The target was HypA, an archaeal hydrogenase maturation factor.

Target sequence: MHEVSVMADLIEAIKKELERYDVVSVKEVYLIVGKLTNLGSEQLEFAFEIMSKDSILDGSKLTIKEEEIEVRCSQCGYEGPVNNMDIGEESHFSVPILSCPKCGSAVIITAGKSCRVSSIDIEEAD

Starting nanobody, numbered sequentially along its chain: QVQLVESGGGLVQAGGSLRLSCAASGSVLGIYLAGWYRQAPGKQRELVAAITADGITTYADSVKGRFTISRGNAKNTVYLQMNSLSVEDTAVYYCAALILQPTPDGTGDGNSIYWGQGTQVTVSS

Structure prediction before any mutation:
């Protein structure tokens, strides 16, 4: 999944939703992006600026909130974040471990997979 | 390493034309999105034209009908044809692109944003 394709779909959905209002301008778009999507925030912002040109979204701000990974374990009842595996010595790079951090069993992912518009700040006509 | 290199800037008389080129070099698997930006002295940098991998283009109102963004056959070069230039087009022009490239460790592919260093366009009256 590429940031450009995702942004195209998001912009189309926003424009369709805004048809329900008498919009003068869009001030800000709030986006939630889960860590498991592997979408880059800078890349999404770059795409938004370019692809919003010549539309009601032109000049609006995109604000991205990253959604953390959360899991639920049916074996031991754990609910919460995952552990990470560090790669390399002195590494600041880490990879999420998608198993129960308490017992090691398979888990259900309950957060961290979404990419959605959470809200839009608009100016309506009087 | 991936680099964007602009060329084709220079001095031109009003009413004239220039063609800017932006060449991506290095381990480039593709350009998903590219744009030309400009910054005149004392002004904010503005998007002038952009093109997607699918060939969809967009333009700032100030350049519509005069400028054309296009992609080269090899997909690693982006062009800006600038016609009917006026003194208001004087600026440093920058190429920016979202580029697909192999990761340095060879485990996959990644997307990164690159900017060129800019090329000066000066339009004299």

All structures and binding outcomes here were predicted by a model, and none was measured in an assay.

The first trial made p.Ile113His in the binder's CDR3, where isoleucine lay against target Glu42, Gln43 and Phe46. The swap was predicted to make the binder bind worse. The variant could not be placed reliably, so its contacts were unknown. A polar ring may have covered Phe46 less well than an aliphatic side chain. The starting design remained the running best.

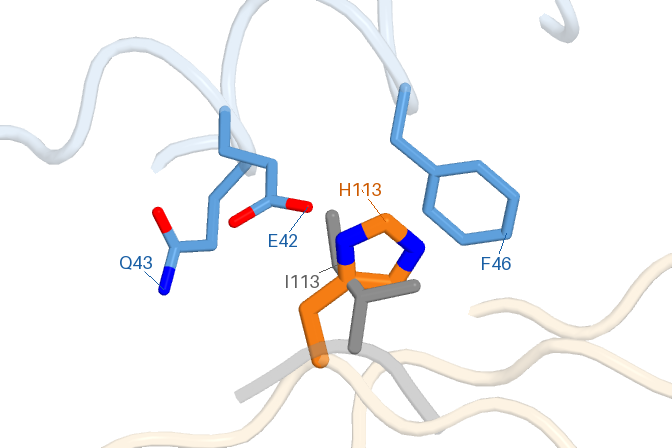
Binder p.Ile113His beside target Glu42, Gln43 and Phe46, with the old side chain gray, the new one orange and target residues blue. Throughout, dashed lines are the polar contacts of just the one model drawn; the description keeps to bonds found in a majority of the models.

Trial 2 made p.Tyr32Asp in CDR1, where tyrosine rested against target His2 and hydrogen-bonded to it. With the running best as the baseline, the swap raised predicted affinity greatly. Asp32 only grazed target His2 and Val4, and binder Tyr37 lost its hydrogen bond to target Glu49. These sparser contacts did not explain the gain, though a bulky ring may have been awkward beside the target's N-terminus. The swap was carried forward.

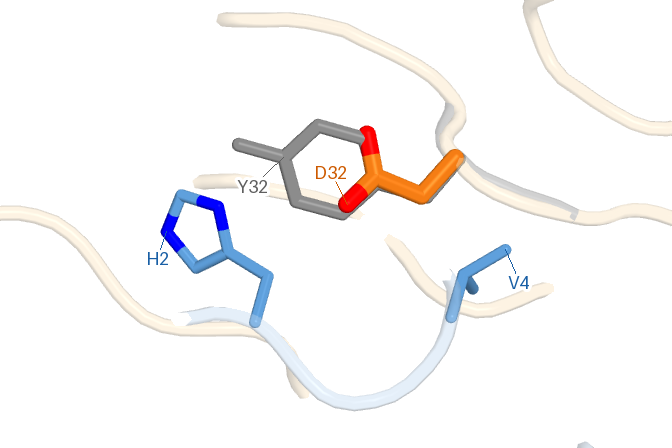
Binder p.Tyr32Asp beside target His2 and Val4.

Trial 3 made p.Asp32Trp, replacing the aspartate that brushed target His2 and Val4. Following the swap, the binder was predicted to bind far more weakly. No dependable binding geometry emerged. The result fitted the idea that this position accommodated large aromatics poorly, and Asp32 stayed.

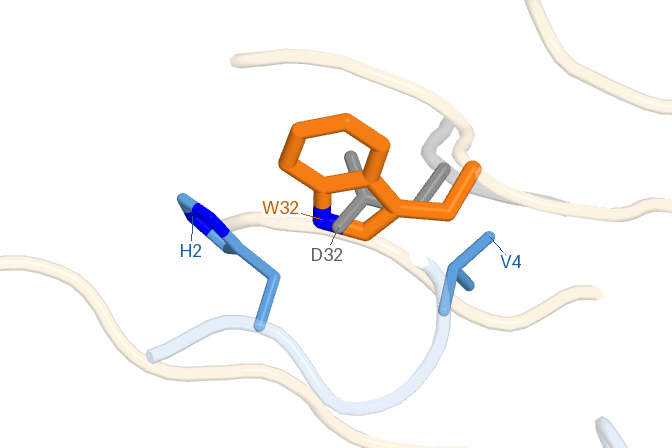
Binder p.Asp32Trp beside target His2 and Val4.

Trial 4 combined p.Asp32Asn/p.Thr58Asn/p.Leu98Phe. On the target, Asp32 had grazed His2 and Val4, the binder's Thr58 had touched Lys53 and hydrogen-bonded to Asp54, and its Leu98 had lain against Gln43 and Phe46. The swaps were expected to leave it binding far less tightly. The nanobody moved to a different pose: Asn32 hydrogen-bonded to the backbone of target Leu36, Asn58 met target Met85, Ile87 and Val95, and Phe98 met target Leu36, Ile109 and Lys113. The original fit had presumably been disrupted, but no single swap could be blamed, and none was kept.

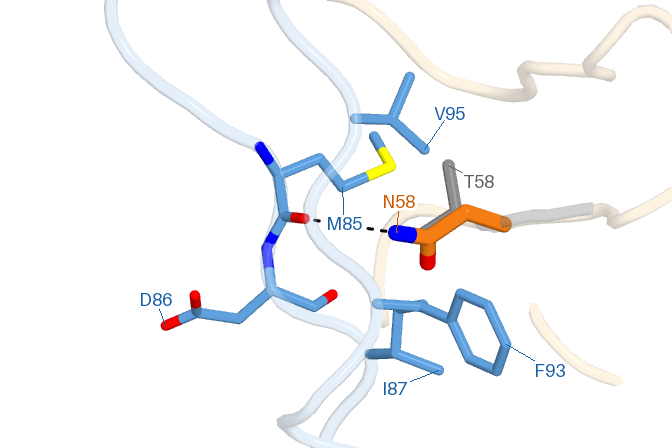
Binder p.Thr58Asn near target Met85, Asp86, Ile87, Phe93 and Val95, with the old binder overlaid on the new pose.

Trial 5 combined p.Ala96Ser/p.Leu98His/p.Ile113Thr in CDR3. All three original residues touched target Phe46; Leu98 also reached target Gln43, and Ile113 reached target Glu42 and Gln43. Computed against the running best, the outcome was strongly negative for binding. The model gave no trustworthy complex. Making three neighbors of an aromatic ring more polar probably spoiled a hydrophobic patch, although their effects could not be separated. The set was dropped.

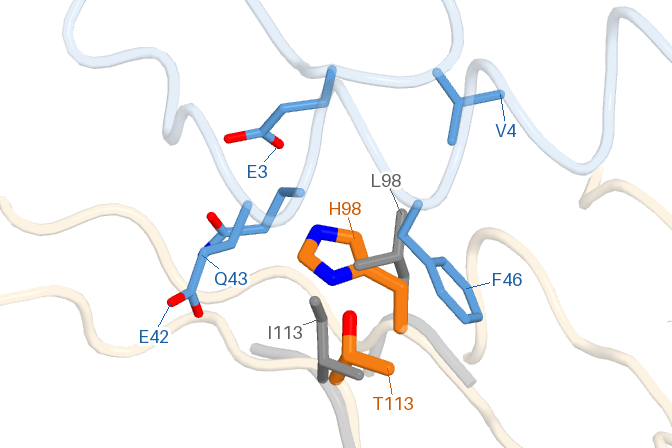
Binder p.Leu98His/p.Ile113Thr overlaid on the earlier pose, near target Glu3, Val4, Glu42, Gln43 and Phe46.

Trial 6 combined p.Gly30Leu/p.Thr52Asp/p.Ile113Leu. Binder Gly30 in CDR1 and Thr52 in CDR2 had no lasting target contacts, while Ile113 lay against target Glu42, Gln43 and Phe46. Together the swaps were predicted to make the binder bind better. Leu30 and Asp52 made no consistent contact either, and Leu113 kept target Glu42 and Phe46 but left Gln43. Elsewhere, binder Asp32 settled against target Val4, and binder Tyr37 regained its hydrogen bond to target Glu49. This suggested a subtle reseating, attributable to no one swap. All three entered the running best.

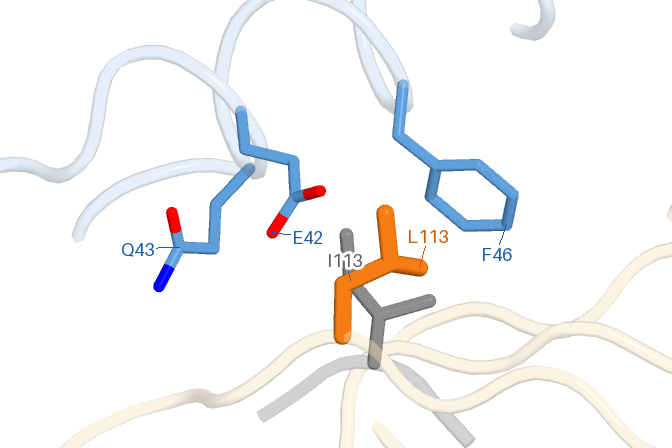
Binder p.Ile113Leu beside target Glu42, Gln43 and Phe46.

Trial 7 made p.Asp32Trp on this new background, where the aspartate rested against target Val4. Relative to the running best, the swap lowered modelled affinity sharply. Trp32 leaned on target His2 instead, and binder Leu33 lost touch with target Val4. The large indole probably disturbed its neighbor's packing, so a contact with His2 was poor compensation. Asp32 was retained.

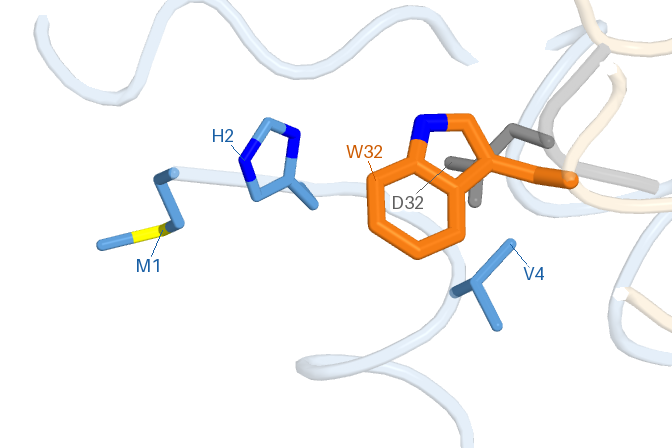
Binder p.Asp32Trp beside target Met1, His2 and Val4.

Trial 8 made p.Leu33Ile in CDR1, where leucine nestled among target Val4, Phe46, Ala47 and Ile50. Following the swap, predicted binding was far weaker. Ile33 traded target Ala47 for Met51 while keeping the other partners, and binder Asn111 lost its hydrogen bond to target Glu3. The two side chains are isomers, so shape was the likely cause: isoleucine branches closer to the backbone and may have seated differently against the helix. Leu33 stayed.

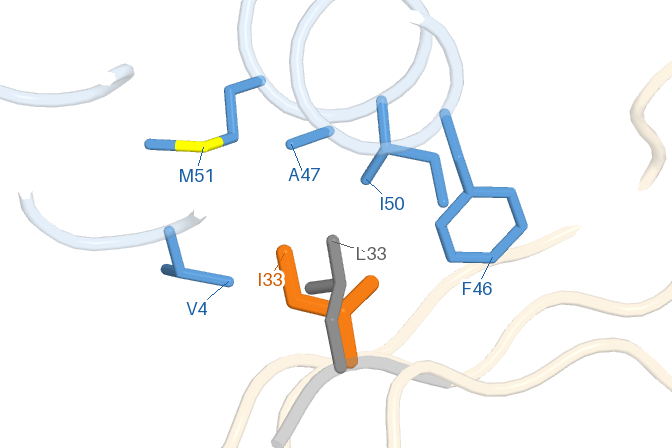
Binder p.Leu33Ile among target Val4, Phe46, Ala47, Ile50 and Met51.

Trial 9 made p.Leu113Thr, replacing a leucine that touched target Glu42 and Phe46. The swap was expected to leave the binder holding the target less tightly. Thr113 reached the same residues, but its shorter, partly polar side chain probably buried the phenyl ring less effectively. The running best was unchanged.

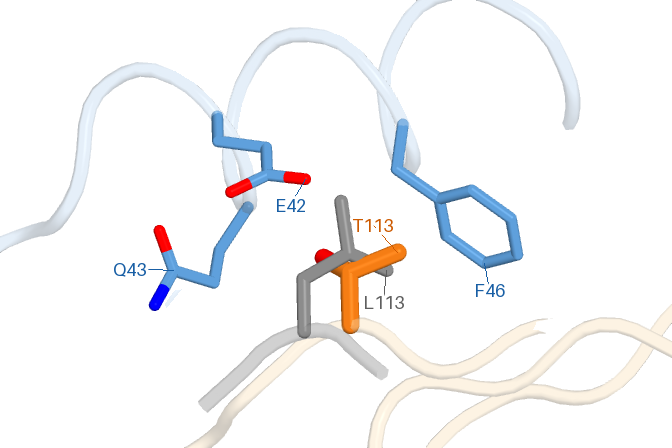
Binder p.Leu113Thr beside target Glu42, Gln43 and Phe46.

Trial 10 made p.Leu30Ile at a CDR1 position with no persistent target contact. Computed against the running best, the outcome was negative for binding. Ile30 likewise had no regular partner, while the hydrogen bond between binder Asn111 and target Glu3 gave way to one involving backbone. An indirect effect on loop shape was possible, but direct contacts offered no explanation. Leu30 was kept.

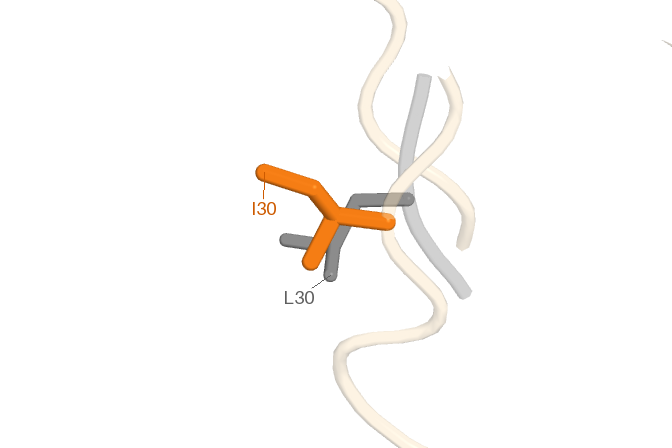
Binder p.Leu30Ile, with no target residue near enough to draw.

Trial 11 combined p.Leu33Ile/p.Leu98Thr/p.Leu100Glu. Leu33 had touched target Val4, Phe46, Ala47 and Ile50, Leu98 had touched target Gln43 and Phe46, and Leu100 had no stable partner. The swaps were predicted to make the binder bind far worse. Its position on the target became uncertain. Ile33 had already been costly alone and might have sufficed, so the effects of the two polar replacements remained unresolved. None was carried forward.

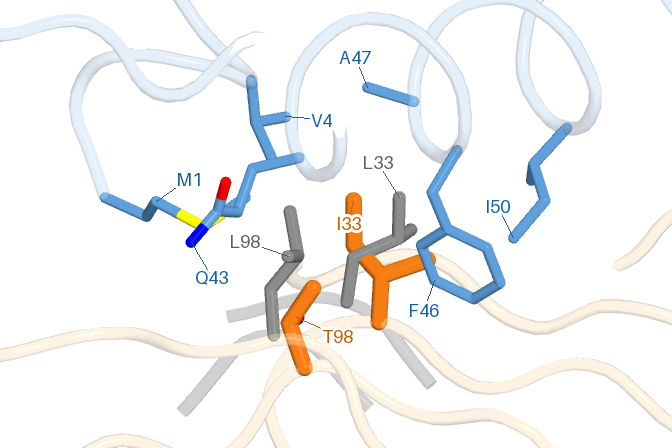
Binder p.Leu33Ile/p.Leu98Thr near target Met1, Val4, Gln43, Phe46, Ala47 and Ile50.

Trial 12 made p.Leu113Lys at the leucine lying against target Glu42 and Phe46. With the running best as the baseline, the swap lowered predicted affinity. The binder adopted a different pose, in which Lys113 touched target Phe46 and formed a salt bridge with target Glu49. The charge pair apparently did not make up for losing the original arrangement, and the swap was discarded.

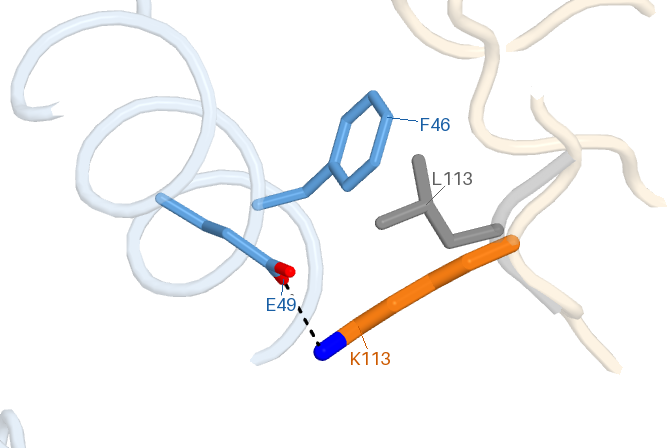
Binder p.Leu113Lys near target Phe46 and Glu49, with the old binder overlaid on the new pose.

Trial 13 made p.Leu113Gln at the same contact with target Glu42 and Phe46. Following the swap, the binder was modelled as binding far more weakly. No reliable placement was available for reading contacts. As with the other polar replacements here, the likely problem was a loss of nonpolar cover for Phe46. Leu113 stayed.

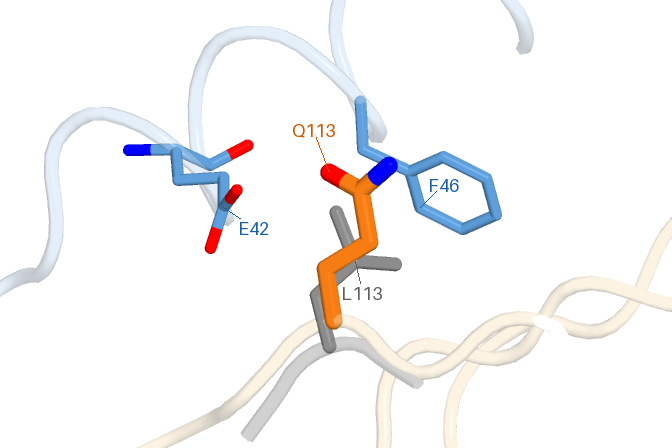
Binder p.Leu113Gln overlaid on the earlier pose, near target Glu42 and Phe46.

Trial 14 made p.Thr58Val in CDR2, where threonine hydrogen-bonded to target Asp54. The swap was expected to leave the binder binding about as tightly. Val58 lacked that bond and rested against target Lys53, which in turn lost contact with binder Leu47. Either the hydrogen bond contributed little or the similarly shaped valine offset its loss through packing. The running best kept Thr58.

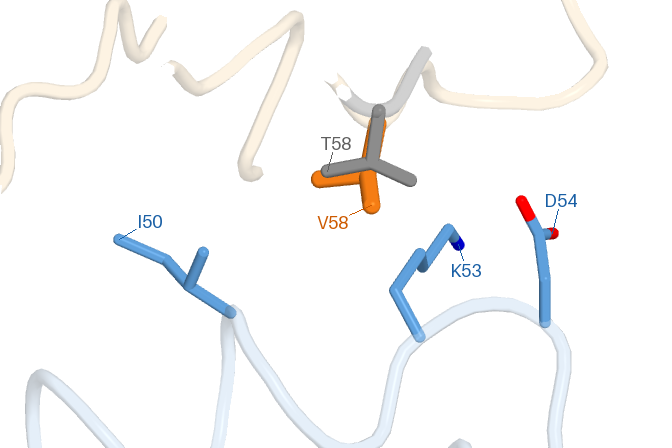
Binder p.Thr58Val beside target Ile50, Lys53 and Asp54.

Trial 15 combined p.Ala97Lys/p.Asn111Pro/p.Leu113Ile in CDR3. Ala97 had skimmed target Phe46, Asn111 had made a hydrogen bond to target Glu3 and a backbone hydrogen bond with target Gln43, and Leu113 had touched target Glu42 and Phe46. Computed against the running best, the outcome was strongly negative for binding. The model settled on no convincing complex. Proline lacks both asparagine's side-chain amide and a backbone NH, and lysine added bulk and charge near Phe46. Either might have mattered, as might the return to isoleucine. The set was dropped.

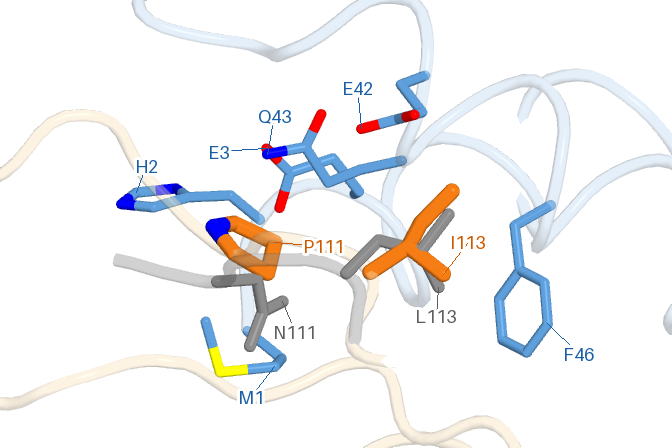
Binder p.Asn111Pro/p.Leu113Ile overlaid on the earlier pose, near target Met1, His2, Glu3, Glu42, Gln43 and Phe46.

Trial 16 made p.Gly110Tyr in CDR3, where glycine had no sustained target contact. The swap was predicted to make the binder bind better. Tyr110 only brushed target His2, but neighboring binder Asp109 gained a hydrogen bond to that histidine. Replacing a flexible glycine may have steadied the loop in a shape that presented the aspartate. The swap was kept.

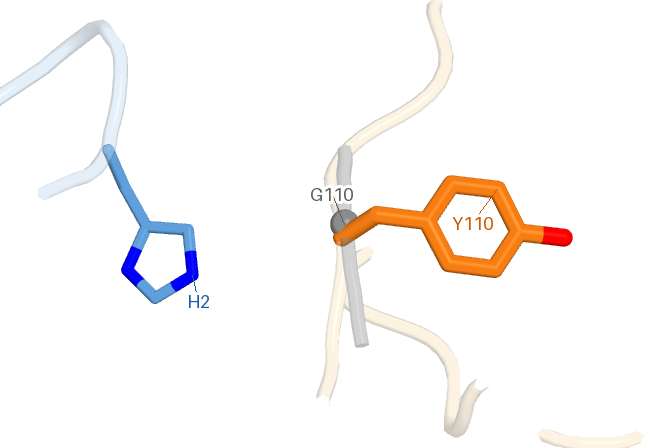
Binder p.Gly110Tyr beside target His2.

The best design overall carried p.Gly30Leu/p.Tyr32Asp/p.Thr52Asp/p.Gly110Tyr/p.Ile113Leu. It was predicted to bind far better than the start, with a confidently modelled interface.

Final sequence: QVQLVESGGGLVQAGGSLRLSCAASGSVLLIDLAGWYRQAPGKQRELVAAIDADGITTYADSVKGRFTISRGNAKNTVYLQMNSLSVEDTAVYYCAALILQPTPDGTGDYNSLYWGQGTQVTVSS

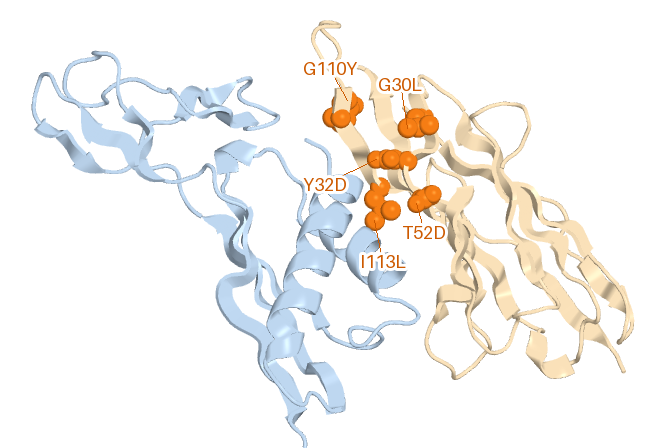
The whole final complex, with the target pale blue, the binder pale orange and side chains that differ from the start as orange spheres.

The predictions favored a binder that covered the target's helical Phe46 and Ile50 with well-fitted nonpolar side chains. Binder Leu33, Tyr37, Ala96, Leu98 and Leu113 surrounded the phenylalanine, while Leu33, Leu47 and Ala50 met the isoleucine. Binder position 33 strongly preferred leucine to isoleucine, and position 113 preferred an aliphatic side chain to the polar or charged ones tried. Near the target's N-terminus, the model favored a small aspartate at binder position 32 and tyrosine over glycine at 110.

Polar links ringed this core, from binder Tyr37 to target Glu49, Lys64 to target Asp54, Asp109 to target His2, and Asn111 to target Glu3 and Gln43, though none of these binder residues was swapped alone. Binder position 58 accepted either threonine or valine. The predictions argued against large aromatics at 32, isoleucine in place of leucine at 30 or 33, and polar replacements for the aliphatic residues around target Phe46, even when one brought a new salt bridge.